Antibody variants against bacterial ribosomal protein uL30

The target is bacterial large ribosomal subunit protein uL30.

Target sequence: MPKKKTKEKSLVVTWKRSAIGRKEDQKATIAALGLRRLNQTVVVPDNEVTQGMIKKVEHLVEVTNG

Starting Fv, numbered sequentially along each chain: VH: EVQLVQSGAEVKKPGSSVKVSCKASGGTFQAFNISWVRQAPGQGLEWMGVIIPVLGTTNYAQKFQGRVTITADESTSTAYMELSSLRSEDTAVYYCARYLVVTGGLDYWGQGTLVTVSS VL: NFMLTQPHSVSESPGKTVTISCTRSSQSIYSYHVQWYQQRPGSAPTTVIYEGSKRPSGVPDRFSGSIDSSSNSASLTISGLKTEDEADYYCQSQDFSLNQAVFGGGTKLTVL

Folding the sequences together gives this model.
């Protein structure tokens, strides 16, 4: 039984490269992740939604495990 | 200022459908993830589903799977919730709210839309 | 998946302190997943606590939130009760495995 895997996983996301000149969905994704300024770091849950968002902007962010 | 403004109250017959709108302002619409929550008279809050516009995805509570459709129209900054095959127990106030992926919470709520299902 | 359990009602006199509990049925409760909403009659809910203990701008500091890991519960504490605090209060957390919001059943606060 995977009951030991009840720990909530998280990802640490840092906004490294500007979204200026990028597609609107990439700008919206940065905003939806809670990133407001370059070099800001946020902690997000690790799930399908956040992984999909990170994938859309993977070239703009750095990601480490929480 | 972030605002979510919903369409007006509706009276529906059993077996019909209702489509409630939720217009967002005060930010970039594509960045708004919108959840729908209903509340029957005298009852608690019941989550129905969410749309994530940047991913083009939706997720629905199992109870409503097959009857609910949540959509978004970016050109009008409006999300919609459509509930089909209405029954009297679907009489409720329907809220839209902005879903925050970081916290899992709902930080801004629309004013609510009363849907009454009666013959 | 899990349930959040709240008392049906609580009451206390103006100026006193009340605590509303929110117990998670399974898996550990974590503060960063817990929100509290206030709903006055006829109005939409508004956030009074997010991430277990944080207050949005405009929410008085007499509202506080906490987590008790040993009882697997969150608590909303309102000190210096005012008659305007009379409302329904809901705790909420996200079920990340089902990707859905889970609400407690709500607590009616009466200020006598």
């Amino acid at each position: 039984m995977p009951k030991k895997k009840t720990k909530e996983k998280s990802l640490v996301v840092t906004w490294k490269r500007s979204a200026i000149g990028r597609k609107e969905d990439q700008k919206a994704t940065i905003a939806a992740l809670g990133l407001r300024r370059l070099n800001q770091t946020v902690v997000v849950p690790d799930n399908e939604v956040t992984q999909g968002m990170i994938k859309k902007v993977e070239h703009l962010v750095e990601v480490t495990n929480g | 200022e972030v605002q979510l403004v919903q369409s007006g109250a509706e009276v529906k017959k059993p077996g019909s459908s209702v489509k409630v709108s939720c217009k967002a302002s005060g930010g970039t619409f594509q960045a708004f993830n919108i959840s729908w929550v209903r509340q029957a008279p005298g009852q608690g809050l019941e989550w129905m589903g969410v749309i994530i516009p940047v991913l083009g995805t939706t997720n629905y509570a199992q109870k409503f799977q097959g009857r609910v459709t949540i959509t978004a129209d970016e050109s009008t900054s409006t999300a919609y919730m459509e509930l089909s095959s209405l029954r009297s127990e679907d009489t409720a106030v329907y809220y839209c709210a902005r879903y925050l992926v970081v916290t899992g919470g709902l930080d801004y709520w629309g004013q609510g839309t009363l849907v009454t299902v009666s013959s | 998946n899990f349930m959040l359990t709240q008392p049906h009602s609580v009451s206390e006199s103006p100026g006193k302190t009340v605590t509303i509990s929110c117990t998670r049925s399974s898996q550990s409760i974590y503060s960063y997943h817990v929100q509290w909403y206030q709903q006055r009659p006829g109005s939409a809910p508004t956030t009074v606590i997010y991430e277990g203990s944080k207050r949005p701008s405009g929410v008085p500091d007499r509202f506080s939130g906490s987590i008790d890991s040993s009882s697997n519960s969150a608590s909303l504490t309102i000190s210096g009760l005012k008659t305007e605090d009379e409302a329904d209060y809901y705790c909420q957390s996200q079920d990340f495995s089902l990707n859905q919001a889970v609400f407690g059943g709500g607590t009616k606060l009466t200020v006598l």

All structures and binding effects here are computed predictions, not measurements.

With heavy-chain V101D+V102F, the binder is predicted to hold the target less tightly. In the starting design, these CDR-H3 valines rest against target M53 and L33, respectively, while the mutant has no reliably modelled position. Either a charge beside methionine or an oversized ring could be responsible.

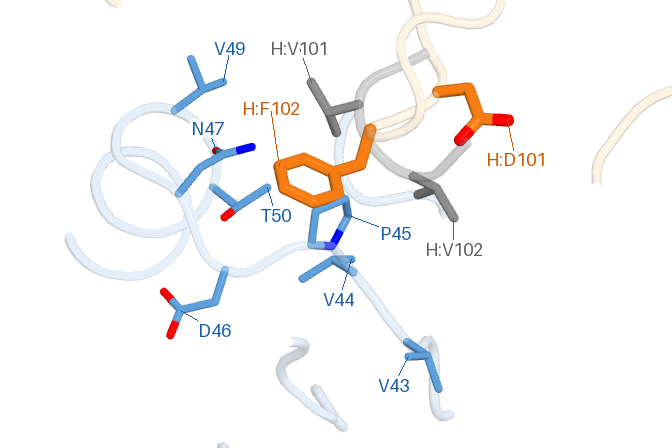
Heavy-chain V101D+V102F overlaid on the earlier pose near target P45, N47 and V49, with old side chains gray, new ones orange and target residues blue. The close-ups each come from a single predicted structure, whose polar contacts are dashed; the text follows the consensus of the predictions, so the two can differ.

The likely effect of heavy-chain V54I+V101D is that predicted binding gets weaker. Both original valines touch target M53, and the mutant's placement is uncertain. Aspartate is again a suspect, since burying a carboxylate costs it its hydration, but it has not been isolated.

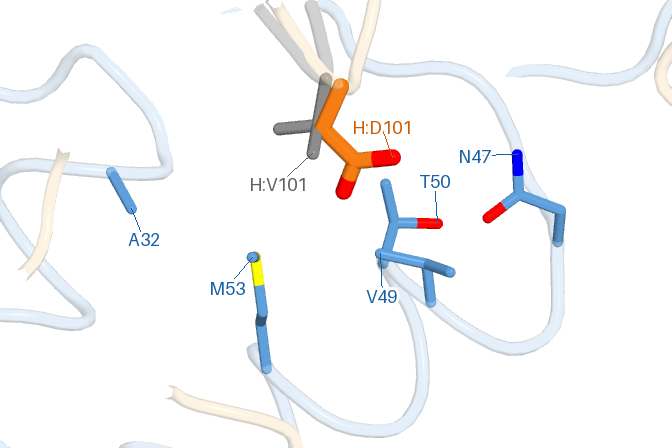
Heavy-chain V101D overlaid on the earlier pose near target V49, T50 and M53.

What heavy-chain A31R produces is weaker modelled binding. The CDR-H1 alanine sits against A28 on a target helix, and with arginine no dependable pose emerges. Two alanines meet at close range, probably leaving little room for a long, charged side chain.

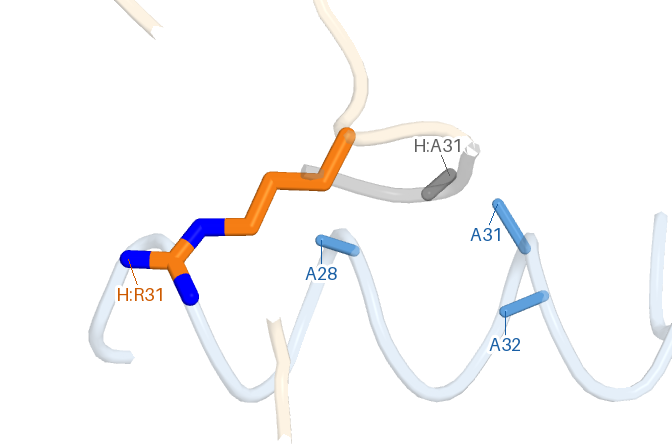
Heavy-chain A31R beside target A28, A31 and A32.

If heavy-chain Q30R+A31K and light-chain Y32N are applied, binding is expected to go down. Heavy-chain Q30 originally grazes target E24 and A28, and light-chain Y32 has no consistent partner. The mutant cannot be placed with confidence. Despite the nearby glutamate, lysine may pose the same problem as arginine at heavy-chain position 31.

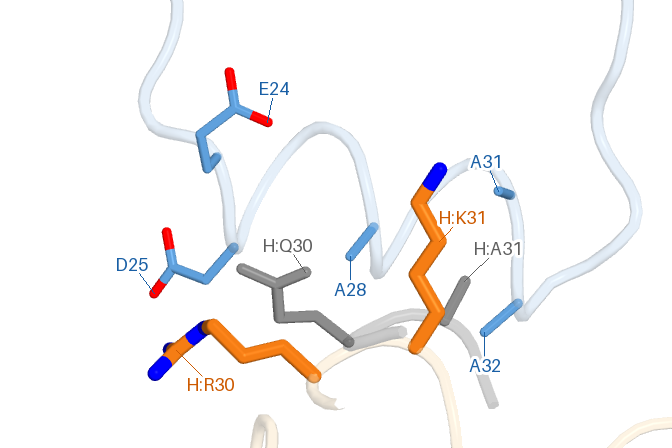
Heavy-chain Q30R+A31K beside target E24, D25 and A28.

Combining heavy-chain V101S with light-chain Y30F reduces predicted affinity. Serine offers less nonpolar surface to target M53, and phenylalanine lacks the hydroxyl of the tyrosine lying against target E8. Without a trustworthy pose, either explanation remains open.

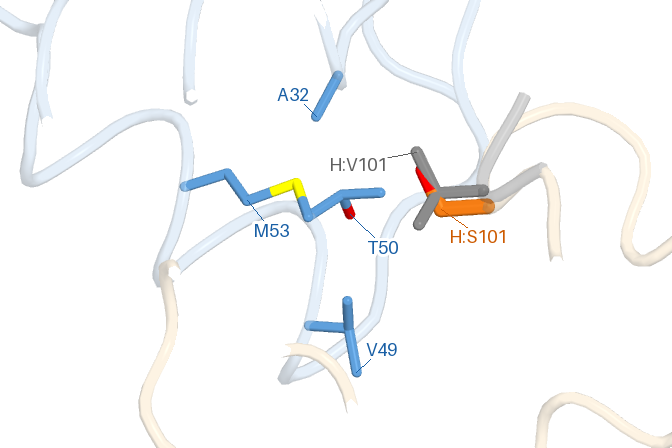
Heavy-chain V101S overlaid on the earlier pose near target T50 and M53.

With heavy-chain I52W, the modelled binder appears to hold the target more tightly. The CDR-H2 isoleucine contacts target V49, whereas tryptophan also reaches M53, which plausibly helps by covering more hydrophobic surface. Light-chain N99 gains a hydrogen bond to target N47, while light-chain Y30 loses its contact with target E8. This mutant becomes the current lead.

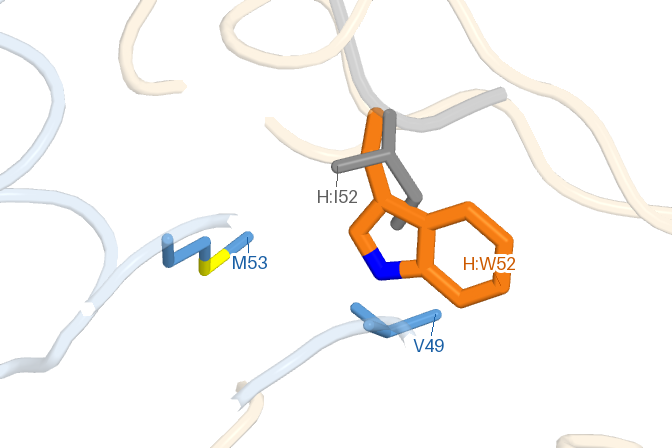
Heavy-chain I52W beside target V49 and M53.

The expected effect of heavy-chain L106F plus light-chain Y32R is that binding gets stronger. The new CDR-L1 arginine lies against target V43, where tyrosine has no lasting contact. Heavy-chain position 106 has no stable target partner with either residue, so any contribution is presumably indirect. Light-chain N99 also picks up target V49, and heavy-chain L55 lets go of target K56. Both substitutions carry forward.

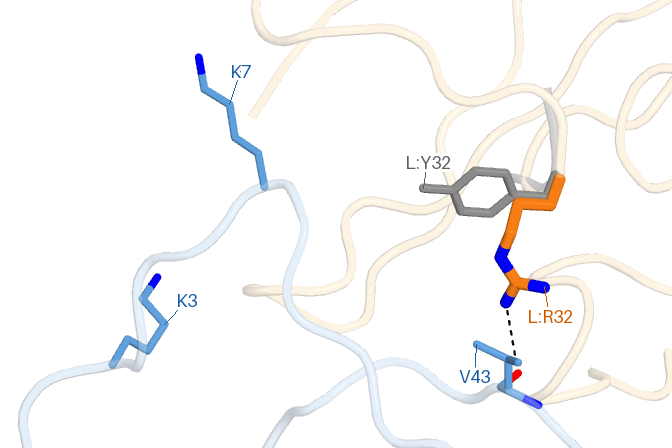
Light-chain Y32R with target K3, K7 and V43.

Heavy-chain A31M+L55V produces much weaker predicted binding. In the current lead, the alanine nestles among target A28, A31 and A32, and the leucine covers target V49, G52 and M53. The mutant has no convincing pose. Methionine may crowd the first patch, or the shorter valine may fail to span the second.

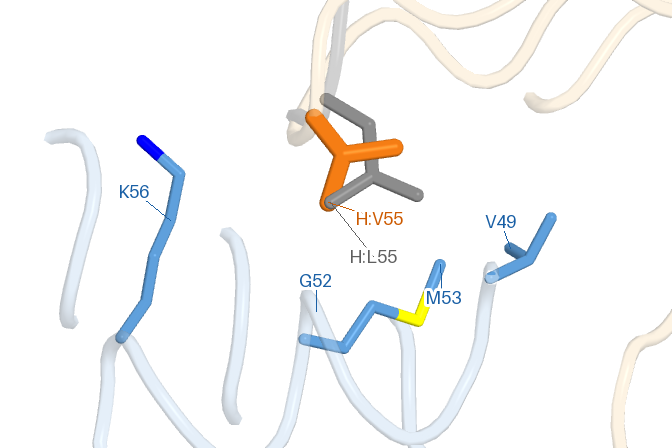
Heavy-chain L55V beside target V49, G52, M53 and K56.

If heavy-chain V54E and light-chain Q27E are introduced, computed binding drops sharply. Heavy-chain V54 bridges two target helices through A28, T29, A32 and M53. Glutamate keeps only M53 of these, though it adds a backbone hydrogen bond to target K56, and heavy-chain Q30 and A31 lose target D25 and A28, respectively. A charge seems ill suited to this largely nonpolar site. Light-chain position 27 only skims the target before and after.

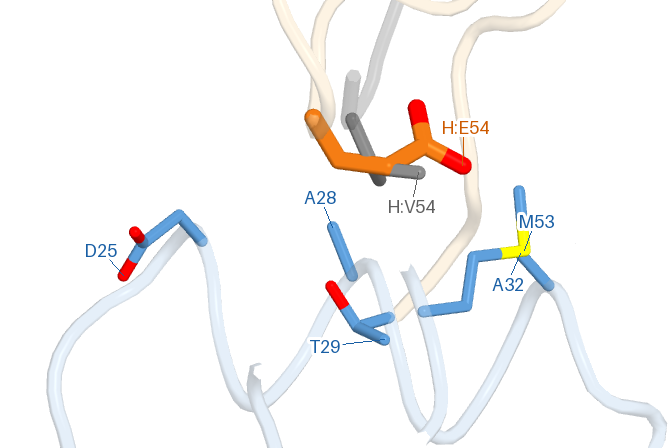
Heavy-chain V54E among target A28, T29, A32 and M53.

The heavy-chain N33D+V54A pair greatly reduces predicted affinity. The asparagine only brushes target A32 and M53, but the valine sits between the helices. Alanine could leave a cavity and aspartate could bring charge too close, although the mutant's pose is too uncertain to tell.

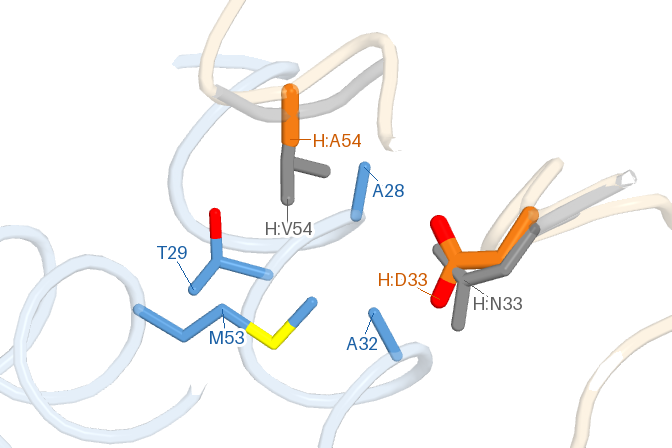
Heavy-chain N33D+V54A overlaid on the earlier pose near target A28, T29, A32 and M53.

With heavy-chain W52I+P53L, the binder is predicted to bind more tightly. The restored isoleucine keeps target V49 but gives up M53, and neither proline nor leucine next door makes a persistent target contact. Heavy-chain L55 regains target K56, while light-chain N99 loses target V49. These contacts do not really explain the gain, though removing proline may let CDR-H2 settle differently. Both substitutions join the current lead.

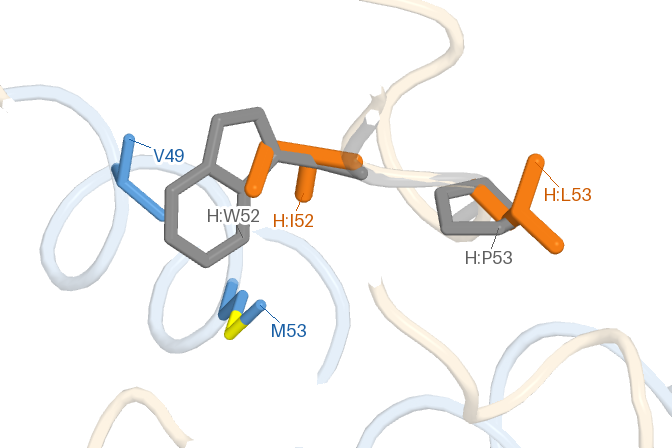
Heavy-chain W52I+P53L with target V49 and M53.

The likely effect of light-chain R32V+H33R+S53D is stronger modelled binding. Where histidine only grazes target E8, the new R33 forms a salt bridge with it, hydrogen bonds to the backbone of target V43 and leans on P45. Valine at light-chain position 32 trades several glancing contacts for packing against target K7, while D53 has no regular partner. Light-chain Q27 and S28 gain backbone hydrogen bonds to target K5 and T6, respectively, and heavy-chain V101 adds target T50. The arginine looks important, but the three substitutions are tested only together, and all are kept.

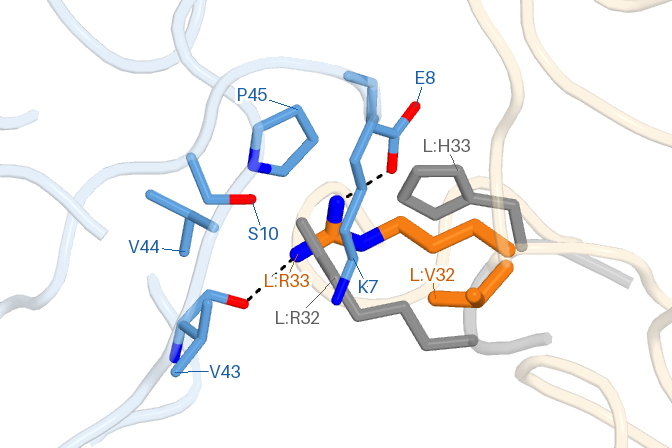
Light-chain R32V+H33R beside target K7, E8, V43 and P45.

What light-chain S31N produces is weaker predicted binding. Serine both hydrogen bonds to and sits against target E8, whereas asparagine makes only slight contact with K7 and E8. The backbone bonds from light-chain Q27 and S28 disappear too, as does the contact between light-chain I29 and target E8. A modestly larger side chain may be enough to push the two loops out of alignment.

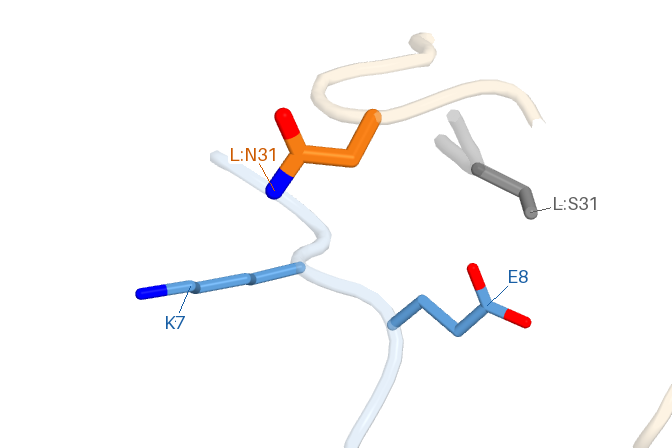
Light-chain S31N beside target K7 and E8.

If heavy-chain N33L+I52F and light-chain Q27W are applied, binding is expected to fall steeply. Locally, the heavy-chain substitutions look reasonable, with leucine against target M53 and phenylalanine still on V49. However, tryptophan loses the backbone bond to target K5. Heavy-chain A31 and V101 also lose target A32 and T50, respectively, and light-chain F96 loses its packing against target N47. The added bulk may shift the whole interface.

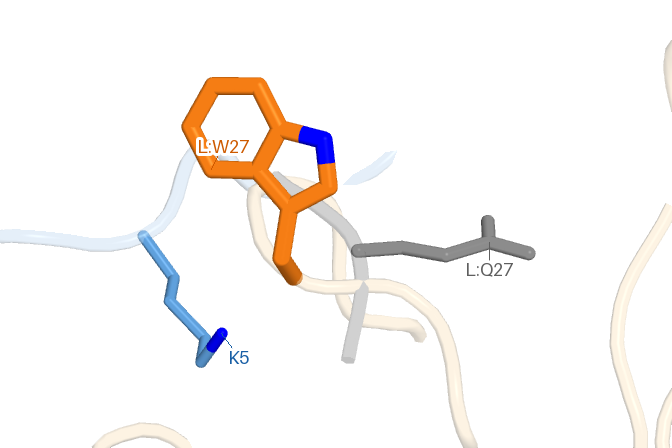
Light-chain Q27W beside target K5.

The light-chain S28W+I29R pair lowers computed affinity. Serine's backbone bond with target T6 and isoleucine's packing against E8 give way to marginal contacts, and light-chain Q27 and Y30 lose backbone bonds to target K5 and T6. Arginine forms no salt bridge with E8 from here, suggesting that opposite charge needs suitable geometry to help.

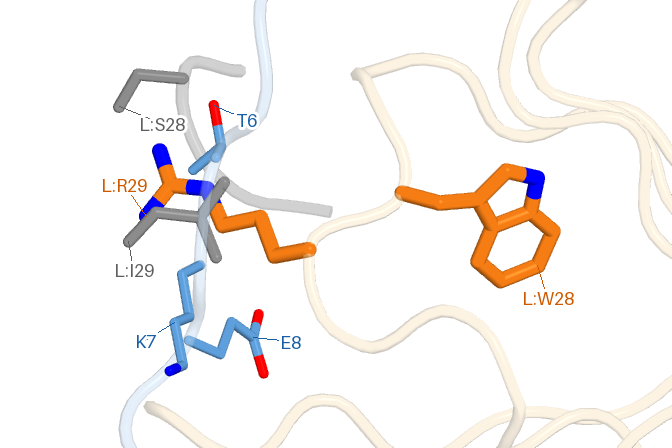
Light-chain S28W+I29R beside target T6, K7 and E8.

With heavy-chain V54Y plus light-chain Q27G, the binder is predicted to bind far less tightly. No reliable pose is found. Tyrosine may be too large for valine's place between the target helices, and glycine may loosen the backbone that bonds to target K5.

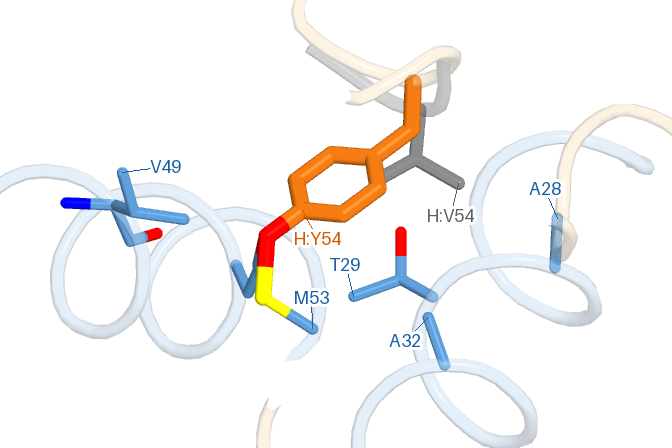
Heavy-chain V54Y among target A28, T29, A32 and M53.

The best design overall carries heavy-chain P53L+L106F and light-chain Y32V+H33R+S53D relative to the start, and its predicted binding is far better.

Final sequences: VH: EVQLVQSGAEVKKPGSSVKVSCKASGGTFQAFNISWVRQAPGQGLEWMGVIILVLGTTNYAQKFQGRVTITADESTSTAYMELSSLRSEDTAVYYCARYLVVTGGFDYWGQGTLVTVSS VL: NFMLTQPHSVSESPGKTVTISCTRSSQSIYSVRVQWYQQRPGSAPTTVIYEGDKRPSGVPDRFSGSIDSSSNSASLTISGLKTEDEADYYCQSQDFSLNQAVFGGGTKLTVL

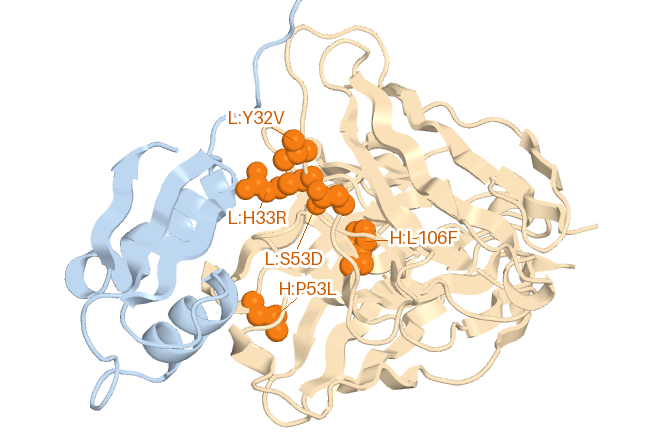
The final complex, with the target pale blue, the binder pale orange and side chains that differ from the start shown as orange spheres.

Against the target helices, the predictions favor compact nonpolar heavy-chain residues: A31 on target A28, A31 and A32, V54 between the helices, and I52, L55 and V101 around target V49 and M53. Heavy-chain position 52 can also take tryptophan, at least in the starting background. Every mutant that enlarges heavy-chain A31, replaces V54 or makes V101 polar fares worse, so these are best avoided, although only A31R is tested alone.

On the light chain, the predictions favor a CDR-L1 that runs closely along target K5 to E8. That means preserving the backbone hydrogen bonds from Q27, S28 and Y30, a small hydroxyl side chain at position 31, and an arginine at position 33 that reaches target E8 and V43. Light-chain F96 and N99 complete the interface at target P45, N47 and V49. Avoid extra bulk at light-chain positions 27 to 29 and 31, where it accompanies lost backbone bonds and weaker predicted binding.